The target was an ictacalcin-like protein from Percomorphaceae.

Target sequence: MSDIQKAMALLITSYTKYASKEGDKDTLNKEELKELLQNEFGEMLCKANDKAGIDRIFNDLDKDKNNTVDFGEFVNLVCCLTQMCHEYFIGKR

Starting binder sequence: SMSEEEETEYILRRLEDALAIREKRLKKAIAKGASGKRIASIQRMIALIRMFIKLTRKDLAKVRAQ

Co-folded model of the target and the binder:
């Protein structure tokens, strides 16, 4: 697999891992999102490590206000973070 | 740092775990009489994961042959 294909596979498997804790759901609740952010992003999201930060991220991702985060919303988070890291790298040269 | 073989085996394990979860969801969805759209959505994800497994096994065979 190419590096991009590997990244895609790992995004799908990571989401599946955390979204499965409440049985057969295909979405993340707040606790599952917290676990995902802590384990997969860690220090990268220092603000997300506290409860208030996680609540803000969850509410921003939950556009439908159905108290869940679907795969598309998760991918949007990753996209935004990747863009931020890229812009930071270019600006900090 | 992980070797190429170790990384490939890790990715394969992650894909196999995800497949098991998704296949369990498919069985439950069928048993509950879920909509055709819901079942098809689960089936498409299973097909994608199986494609990644096939590619990863090919990579692993290449790495082990070196």
């Amino acid at each position: 697999m190419s590096d991009i294909q590997k990244a895609m596979a790992l995004l799908i498997t990571s989401y599946t891992k955390y979204a499965s804790k409440e049985g057969d759901k295909d979405t993340l609740n707040k606790e599952e999102l917290k676990e995902l952010l802590q384990n997969e992003f860690g220090e990268m999201l220092c603000k997300a490590n506290d409860k208030a930060g996680i609540d803000r991220i969850f509410n921003d991702l939950d556009k439908d206000k159905n108290n869940t985060v679907d795969f598309g919303e998760f991918v949007n988070l990753v996209c935004c973070l990747t863009q931020m890291c890229h812009e930071y790298f270019i600006g900090k040269r | 740092s992980m070797s190429e073989e170790e990384e490939t085996e890790y990715i394969l394990r992650r894909l196999e775990d995800a497949l098991a979860i998704r296949e369990k969801r498919l069985k439950k969805a069928i048993a509950k009489g879920a909509s055709g759209k819901r079942i098809a959505s689960i089936q498409r994800m299973i097909a994608l994961i199986r494609m990644f497994i096939k590619l990863t096994r090919k990579d692993l065979a290449k790495v082990r042959a070196q």

All structures were computer models, and effects on binding were predicted from them rather than measured.

## Mutant 1: Lys32Arg + Phe52Trp

Lys32Arg + Phe52Trp left the design a weaker predicted binder than its parent, the starting sequence. The substitutions kept a positive charge on binder helix 1 and enlarged an aromatic side chain on helix 2. Neither design could be placed reliably on the target, so no contacts explained the loss.

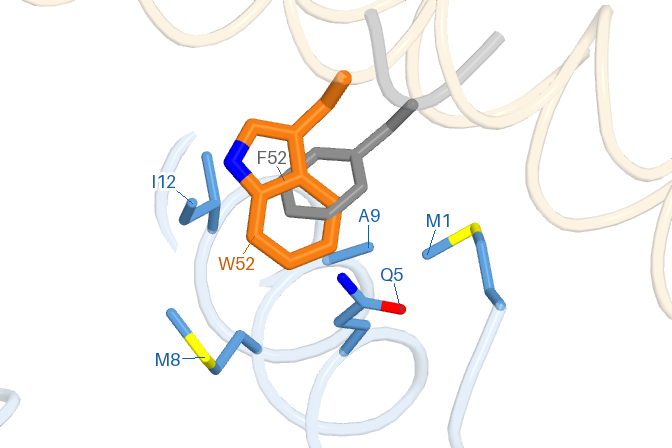
Phe52Trp is shown with the old side chain in gray, the new one in orange, and target Met1, Gln5, Met8, Ala9 and Ile12 in blue. Throughout, dashed lines are the polar contacts of just the one model drawn; a bond that most other predictions lack is treated as absent in the text.

## Mutant 2: Ile11Glu

The predicted outcome of Ile11Glu for engagement of the target was essentially no change. A hydrophobic side chain on helix 1 became acidic, but the binding mode was uncertain with either residue. The starting sequence remained the parent.

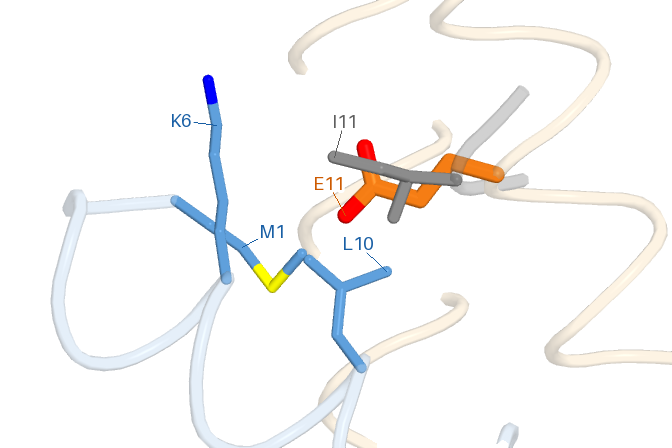
Ile11Glu is shown with target Met1, Lys6 and Leu10.

## Mutant 3: Arg25Leu

When the binder carried Arg25Leu, its complex with the target was predicted to form more readily. The model now settled into a defined arrangement, with Leu25 of helix 1 resting against the target loop of Asp24, Lys25 and Asp26. Although these residues are charged, their backbone and side-chain carbons offer a surface for packing, which a compact leucine probably suited better than a long, charged arginine. This mutant became the parent.

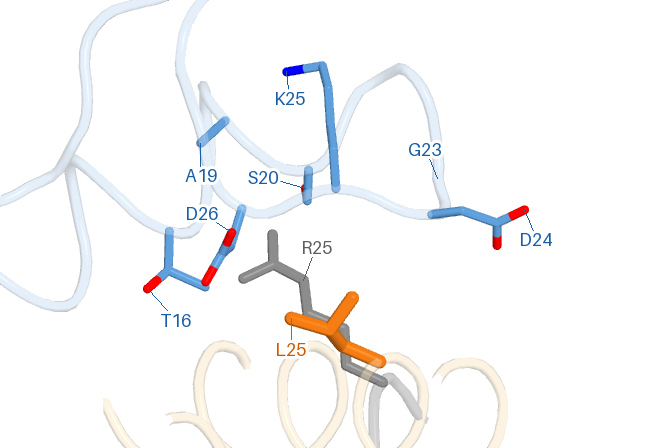
Arg25Leu is shown with target residues including Asp24, Lys25 and Asp26.

## Mutant 4: Arg14Ala

Arg14Ala made the design a weaker binder in the prediction. In the parent, Arg14 of helix 1 lay against target Thr13 and hydrogen-bonded to target Ser14. Alanine still touched Thr13 but could not supply the hydrogen bond, and binder Leu25 also lost contact with target Lys25. The reach and polar tip of arginine therefore appeared useful, and it was retained.

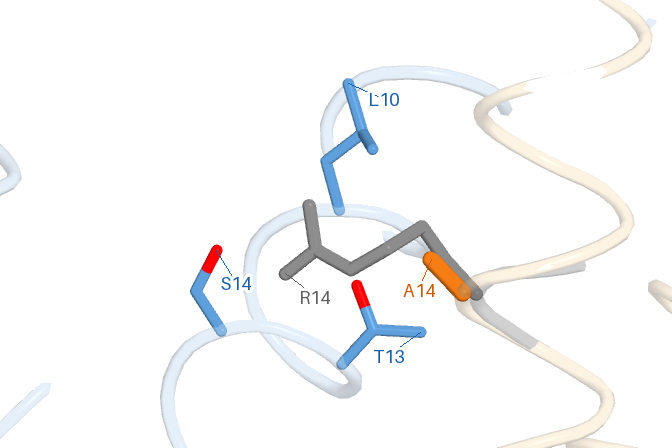
Arg14Ala is shown with target Leu10, Thr13 and Ser14.

## Mutant 5: Ile21Phe

The effect of Ile21Phe on modelled engagement was negligible. Both side chains packed from helix 1 against target Thr16 and Ser20, while neighbouring binder Arg22 lost its packing on Thr16 in the mutant. The larger ring found no new partner, and the parent was kept.

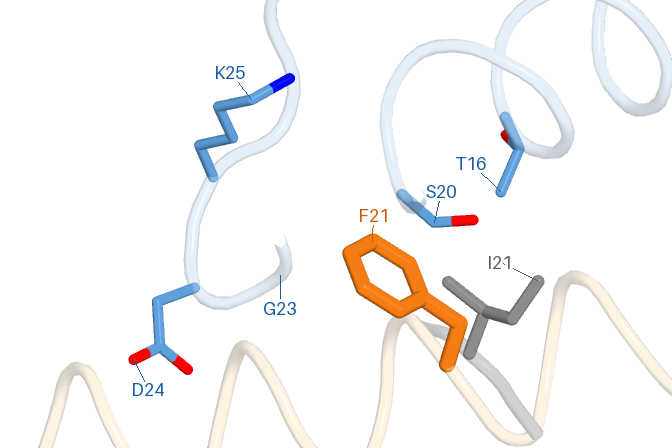
Ile21Phe is shown with target residues including Thr16 and Ser20.

## Mutant 6: Arg22Glu + Leu25Arg

With Arg22Glu + Leu25Arg, the complex was expected to form less readily. Binder Arg22 had packed against and hydrogen-bonded to target Thr16 and formed a salt bridge with target Asp26, while Leu25 had covered the target loop. The mutant no longer had a dependable placement. Repulsion between Glu22 and Asp26 and loss of the leucine packing were both plausible causes, but their shares could not be separated. Neither substitution was kept.

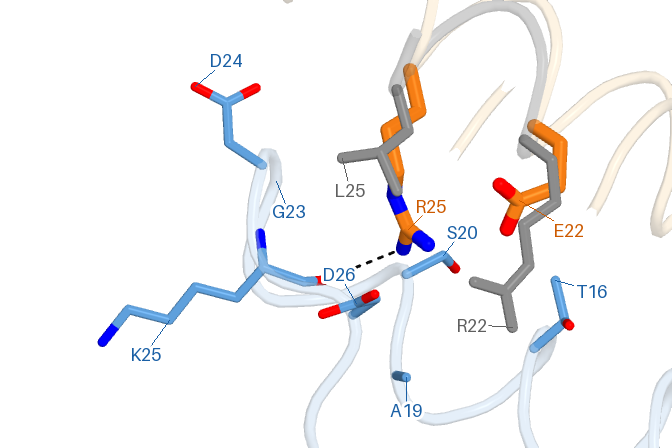
Arg22Glu + Leu25Arg is shown with target residues including Thr16, Asp24, Lys25 and Asp26.

## Mutant 7: Lys28Asn + Asp59Ser

Lys28Asn + Asp59Ser left the design a stronger predicted binder. On helix 1, the salt bridge from Lys28 to target Asp24 gave way to packing by the shorter asparagine. On helix 2, Ser59 preserved the hydrogen bond that aspartate had made to the backbone of target Met1.

Elsewhere, binder Glu7 gained packing against target Lys6, and binder Leu15 against target Ala9, while binder Thr56 replaced Leu55 against target Met1. The shorter, neutral side chains may have let the helices seat better, although neither substitution could be credited alone. Both were carried forward in the new parent.

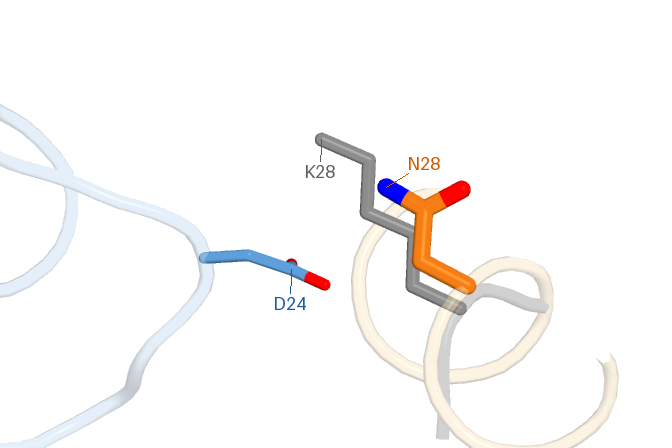
Lys28Asn is shown with target Asp24.

## Mutant 8: Leu25Phe

The computed outcome of Leu25Phe for target engagement was a loss. Phenylalanine kept the contacts with target Asp24, Lys25 and Asp26 and also reached target Ser20, as did binder Ile21. These added contacts did not explain the decline, though a rigid ring may have fitted the loop less comfortably. Leucine was retained.

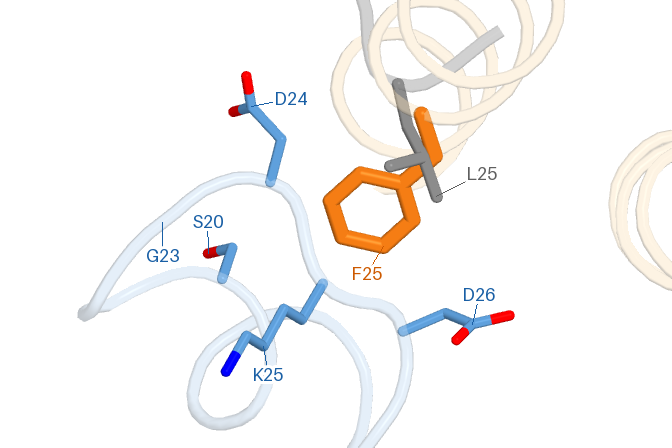
Leu25Phe is shown with target Ser20, Gly23, Asp24, Lys25 and Asp26.

## Mutant 9: Ala20Lys + Leu25Arg

When the binder underwent Ala20Lys + Leu25Arg, its complex was predicted to form far less readily. Ala20 of helix 1 had made no consistent target contact, whereas Leu25 had packed against the loop. As in mutant 6, restoring Arg25 coincided with loss of a defined binding mode. This again suggested a need for the leucine, although Lys20 may have added its own penalty. The parent was unchanged.

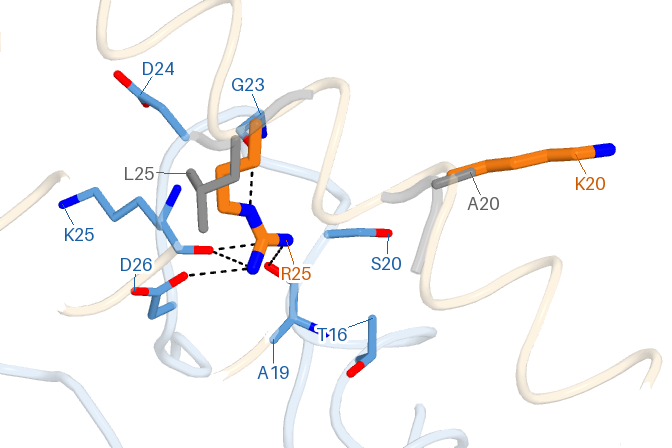
Ala20Lys + Leu25Arg is shown with target residues including Ser20, Asp24, Lys25 and Asp26.

## Mutant 10: Leu15Tyr

Leu15Tyr left the design a much weaker binder in the model. Leu15 of helix 1 had sat against target Ala9 and Thr13, one helical turn apart, and with tyrosine the binder could no longer be positioned with confidence. The space against this target helix was probably too tight for a long aromatic side chain with a polar tip. Leucine stayed in place.

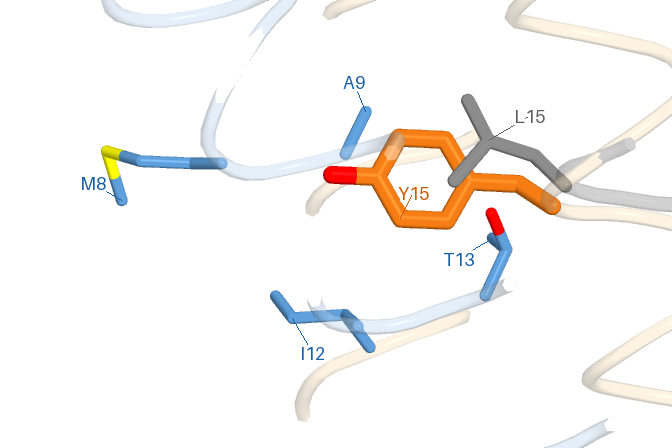
Leu15Tyr is shown with target Met8, Ala9, Ile12 and Thr13.

## Mutant 11: Glu7Ser

The result of Glu7Ser was a loss in predicted engagement. Glu7, early in helix 1, had packed against target Lys6 and formed a salt bridge with it, whereas the short, neutral serine only grazed that residue. Binder Glu4 took up a salt bridge with Lys6, but this apparently did not replace the combined packing and charge pairing. Glu7 was retained.

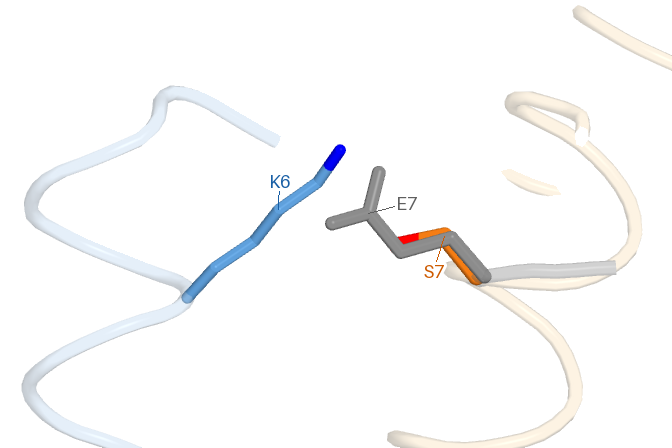
Glu7Ser is shown with target Lys6.

## Mutant 12: Ile11Phe + Arg38Ala

With Ile11Phe + Arg38Ala, the complex was expected to form much less readily. Binder Ile11 had packed against target Lys6, and Arg38 of helix 2 had formed a salt bridge with target Asp26. No reliable arrangement emerged for the mutant. Crowding by the ring, removal of the charge pair, or both could have been responsible, and neither substitution was adopted.

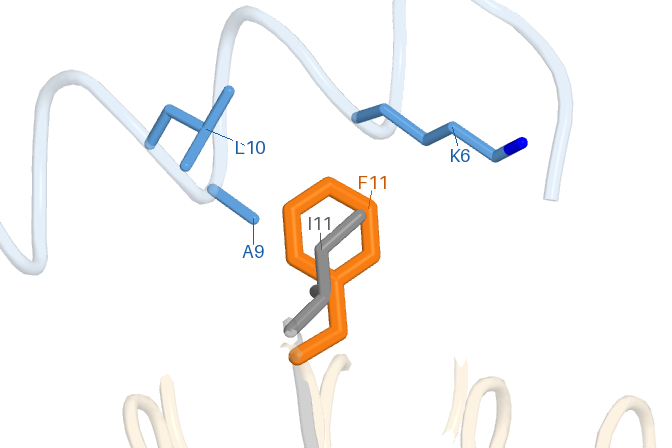
Ile11Phe is shown with target Lys6, Ala9 and Leu10.

## Mutant 13: Arg22Tyr

Arg22Tyr made the design a stronger predicted binder. Arginine at this helix 1 position had packed against and hydrogen-bonded to target Thr16, and formed a salt bridge with target Asp26. Tyrosine packed against both residues and hydrogen-bonded to Asp26, while binder Ala18 lost contact with target Thr13. A rigid ring that combined packing with a well-placed hydroxyl seemed to outweigh the lost interactions. This mutant became the parent.

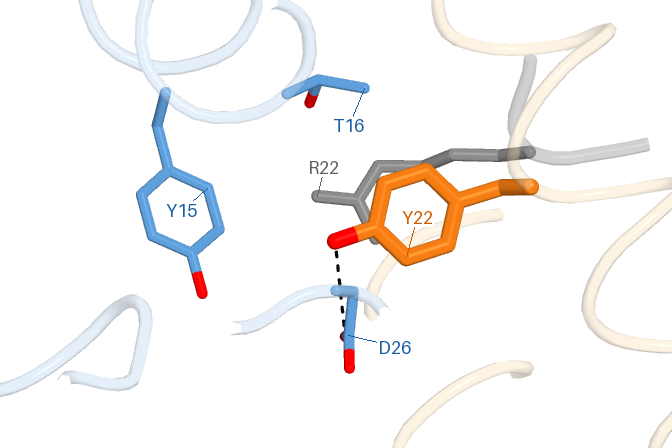
Arg22Tyr is shown with target Tyr15, Thr16 and Asp26.

## Mutant 14: Lys58Glu

The outcome of Lys58Glu for computed engagement was no appreciable change. Neither side chain at this helix 2 position made a persistent contact with the target, which probably explained why a charge reversal was tolerated. The parent kept Lys58.

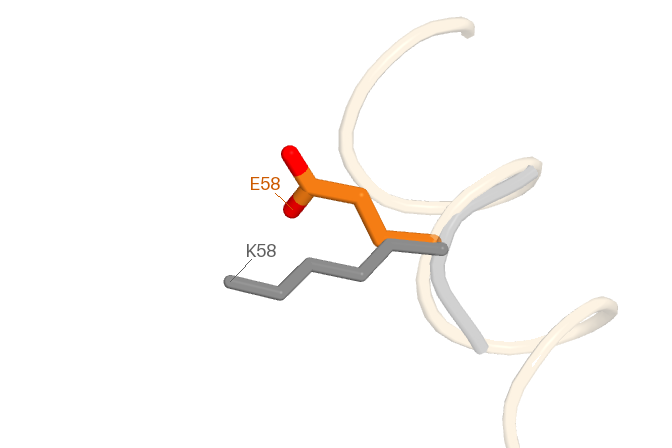
Lys58Glu is shown with no target residue close enough to be drawn.

## Mutant 15: Tyr22Phe

Once the binder carried Tyr22Phe, its complex was predicted to form far less readily. Phenylalanine preserved the packing against target Thr16 and Asp26 but lost the hydrogen bond to Asp26. Because the two side chains differ only by a hydroxyl, the comparison isolated that group. Asp26 appeared to need a polar partner here, which tyrosine and arginine could provide and a bare ring could not. Tyrosine was retained.

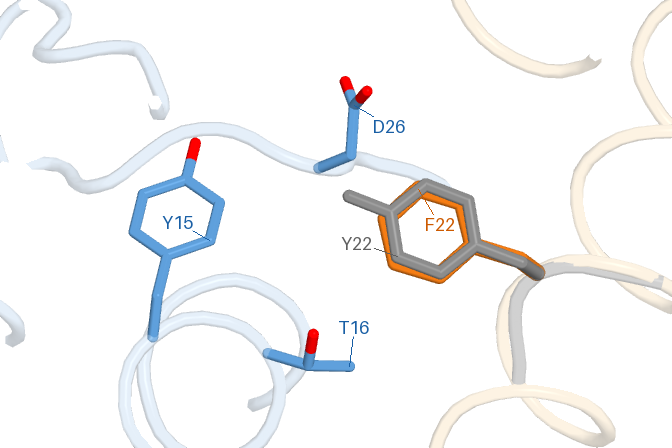
Tyr22Phe is shown with target Tyr15, Thr16 and Asp26.

## Mutant 16: Ile11Gly + Asn28Asp

Ile11Gly + Asn28Asp left the design a far weaker predicted binder. In this parent, Ile11 lay against target Lys6, and Asn28 both touched and hydrogen-bonded to target Asp24. The mutant had no well-defined position on the target. Glycine removed a packing side chain and may have destabilised helix 1, while aspartate may have repelled Asp24. The two effects were not separated, and neither substitution was kept.

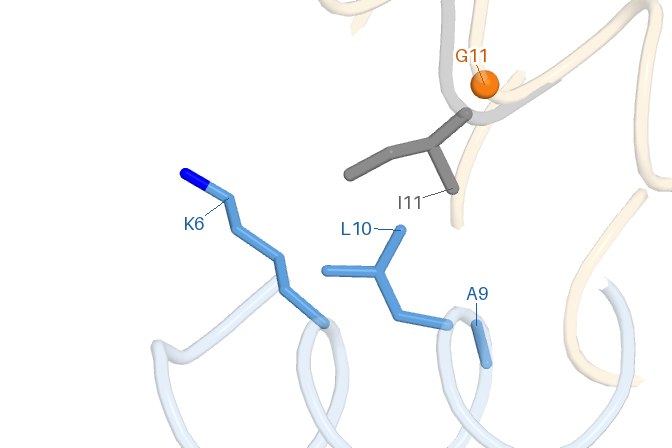
Ile11Gly is shown with target Lys6, Ala9 and Leu10.

## Final design and target preferences

The best design overall was mutant 13, which carried Arg22Tyr + Arg25Leu + Lys28Asn + Asp59Ser. It was predicted to bind far better than the starting sequence, and its interface was modelled with confidence.

Final binder sequence: SMSEEEETEYILRRLEDALAIYEKLLKNAIAKGASGKRIASIQRMIALIRMFIKLTRKSLAKVRAQ

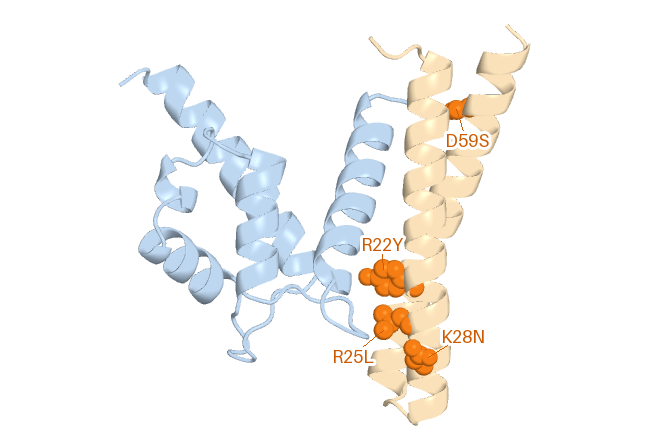
The whole final complex is shown with the target in pale blue, the binder in pale orange, and the side chains that differ from the start as orange spheres.

At the target loop from Asp24 to Asp26, the predictions favored moderate hydrophobic bulk flanked by polar partners for the aspartates. Binder position 25 did best with leucine rather than arginine or phenylalanine, and position 22 with a tyrosine that hydrogen-bonded to Asp26. Binder Asn28 hydrogen-bonded to Asp24, while Lys32 and Arg38 formed salt bridges with Asp24 and Asp26, respectively, although none of these three was varied alone.

Along the target helix, the predictions favored an acidic Glu7 against target Lys6, a long hydrogen-bond donor, Arg14, at target Thr13 and Ser14, and an aliphatic Leu15 against target Ala9 and Thr13. Binder Ile11 added packing on Lys6, and Ala18 and Ile21 on target Thr16. Helix 2 supplied a largely hydrophobic face whose contacts were not tested individually. Its Met45 met target Phe71, Leu48 and Ile49 met target Ile12, and Phe52 lay among target Met1, Gln5, Met8, Ala9 and Ile12, with binder Thr56 and Ser59 also engaging Met1.

The changes to avoid, according to the predictions, were aromatic replacements for binder Leu15 or Leu25, shortening of Glu7 or Arg14, and removal of the Tyr22 hydroxyl. Pairs of substitutions that put an acidic residue beside the target aspartates or restored Arg25 were also disfavored. Overall, the models favored side chains of fitting size with matched polar groups over added bulk.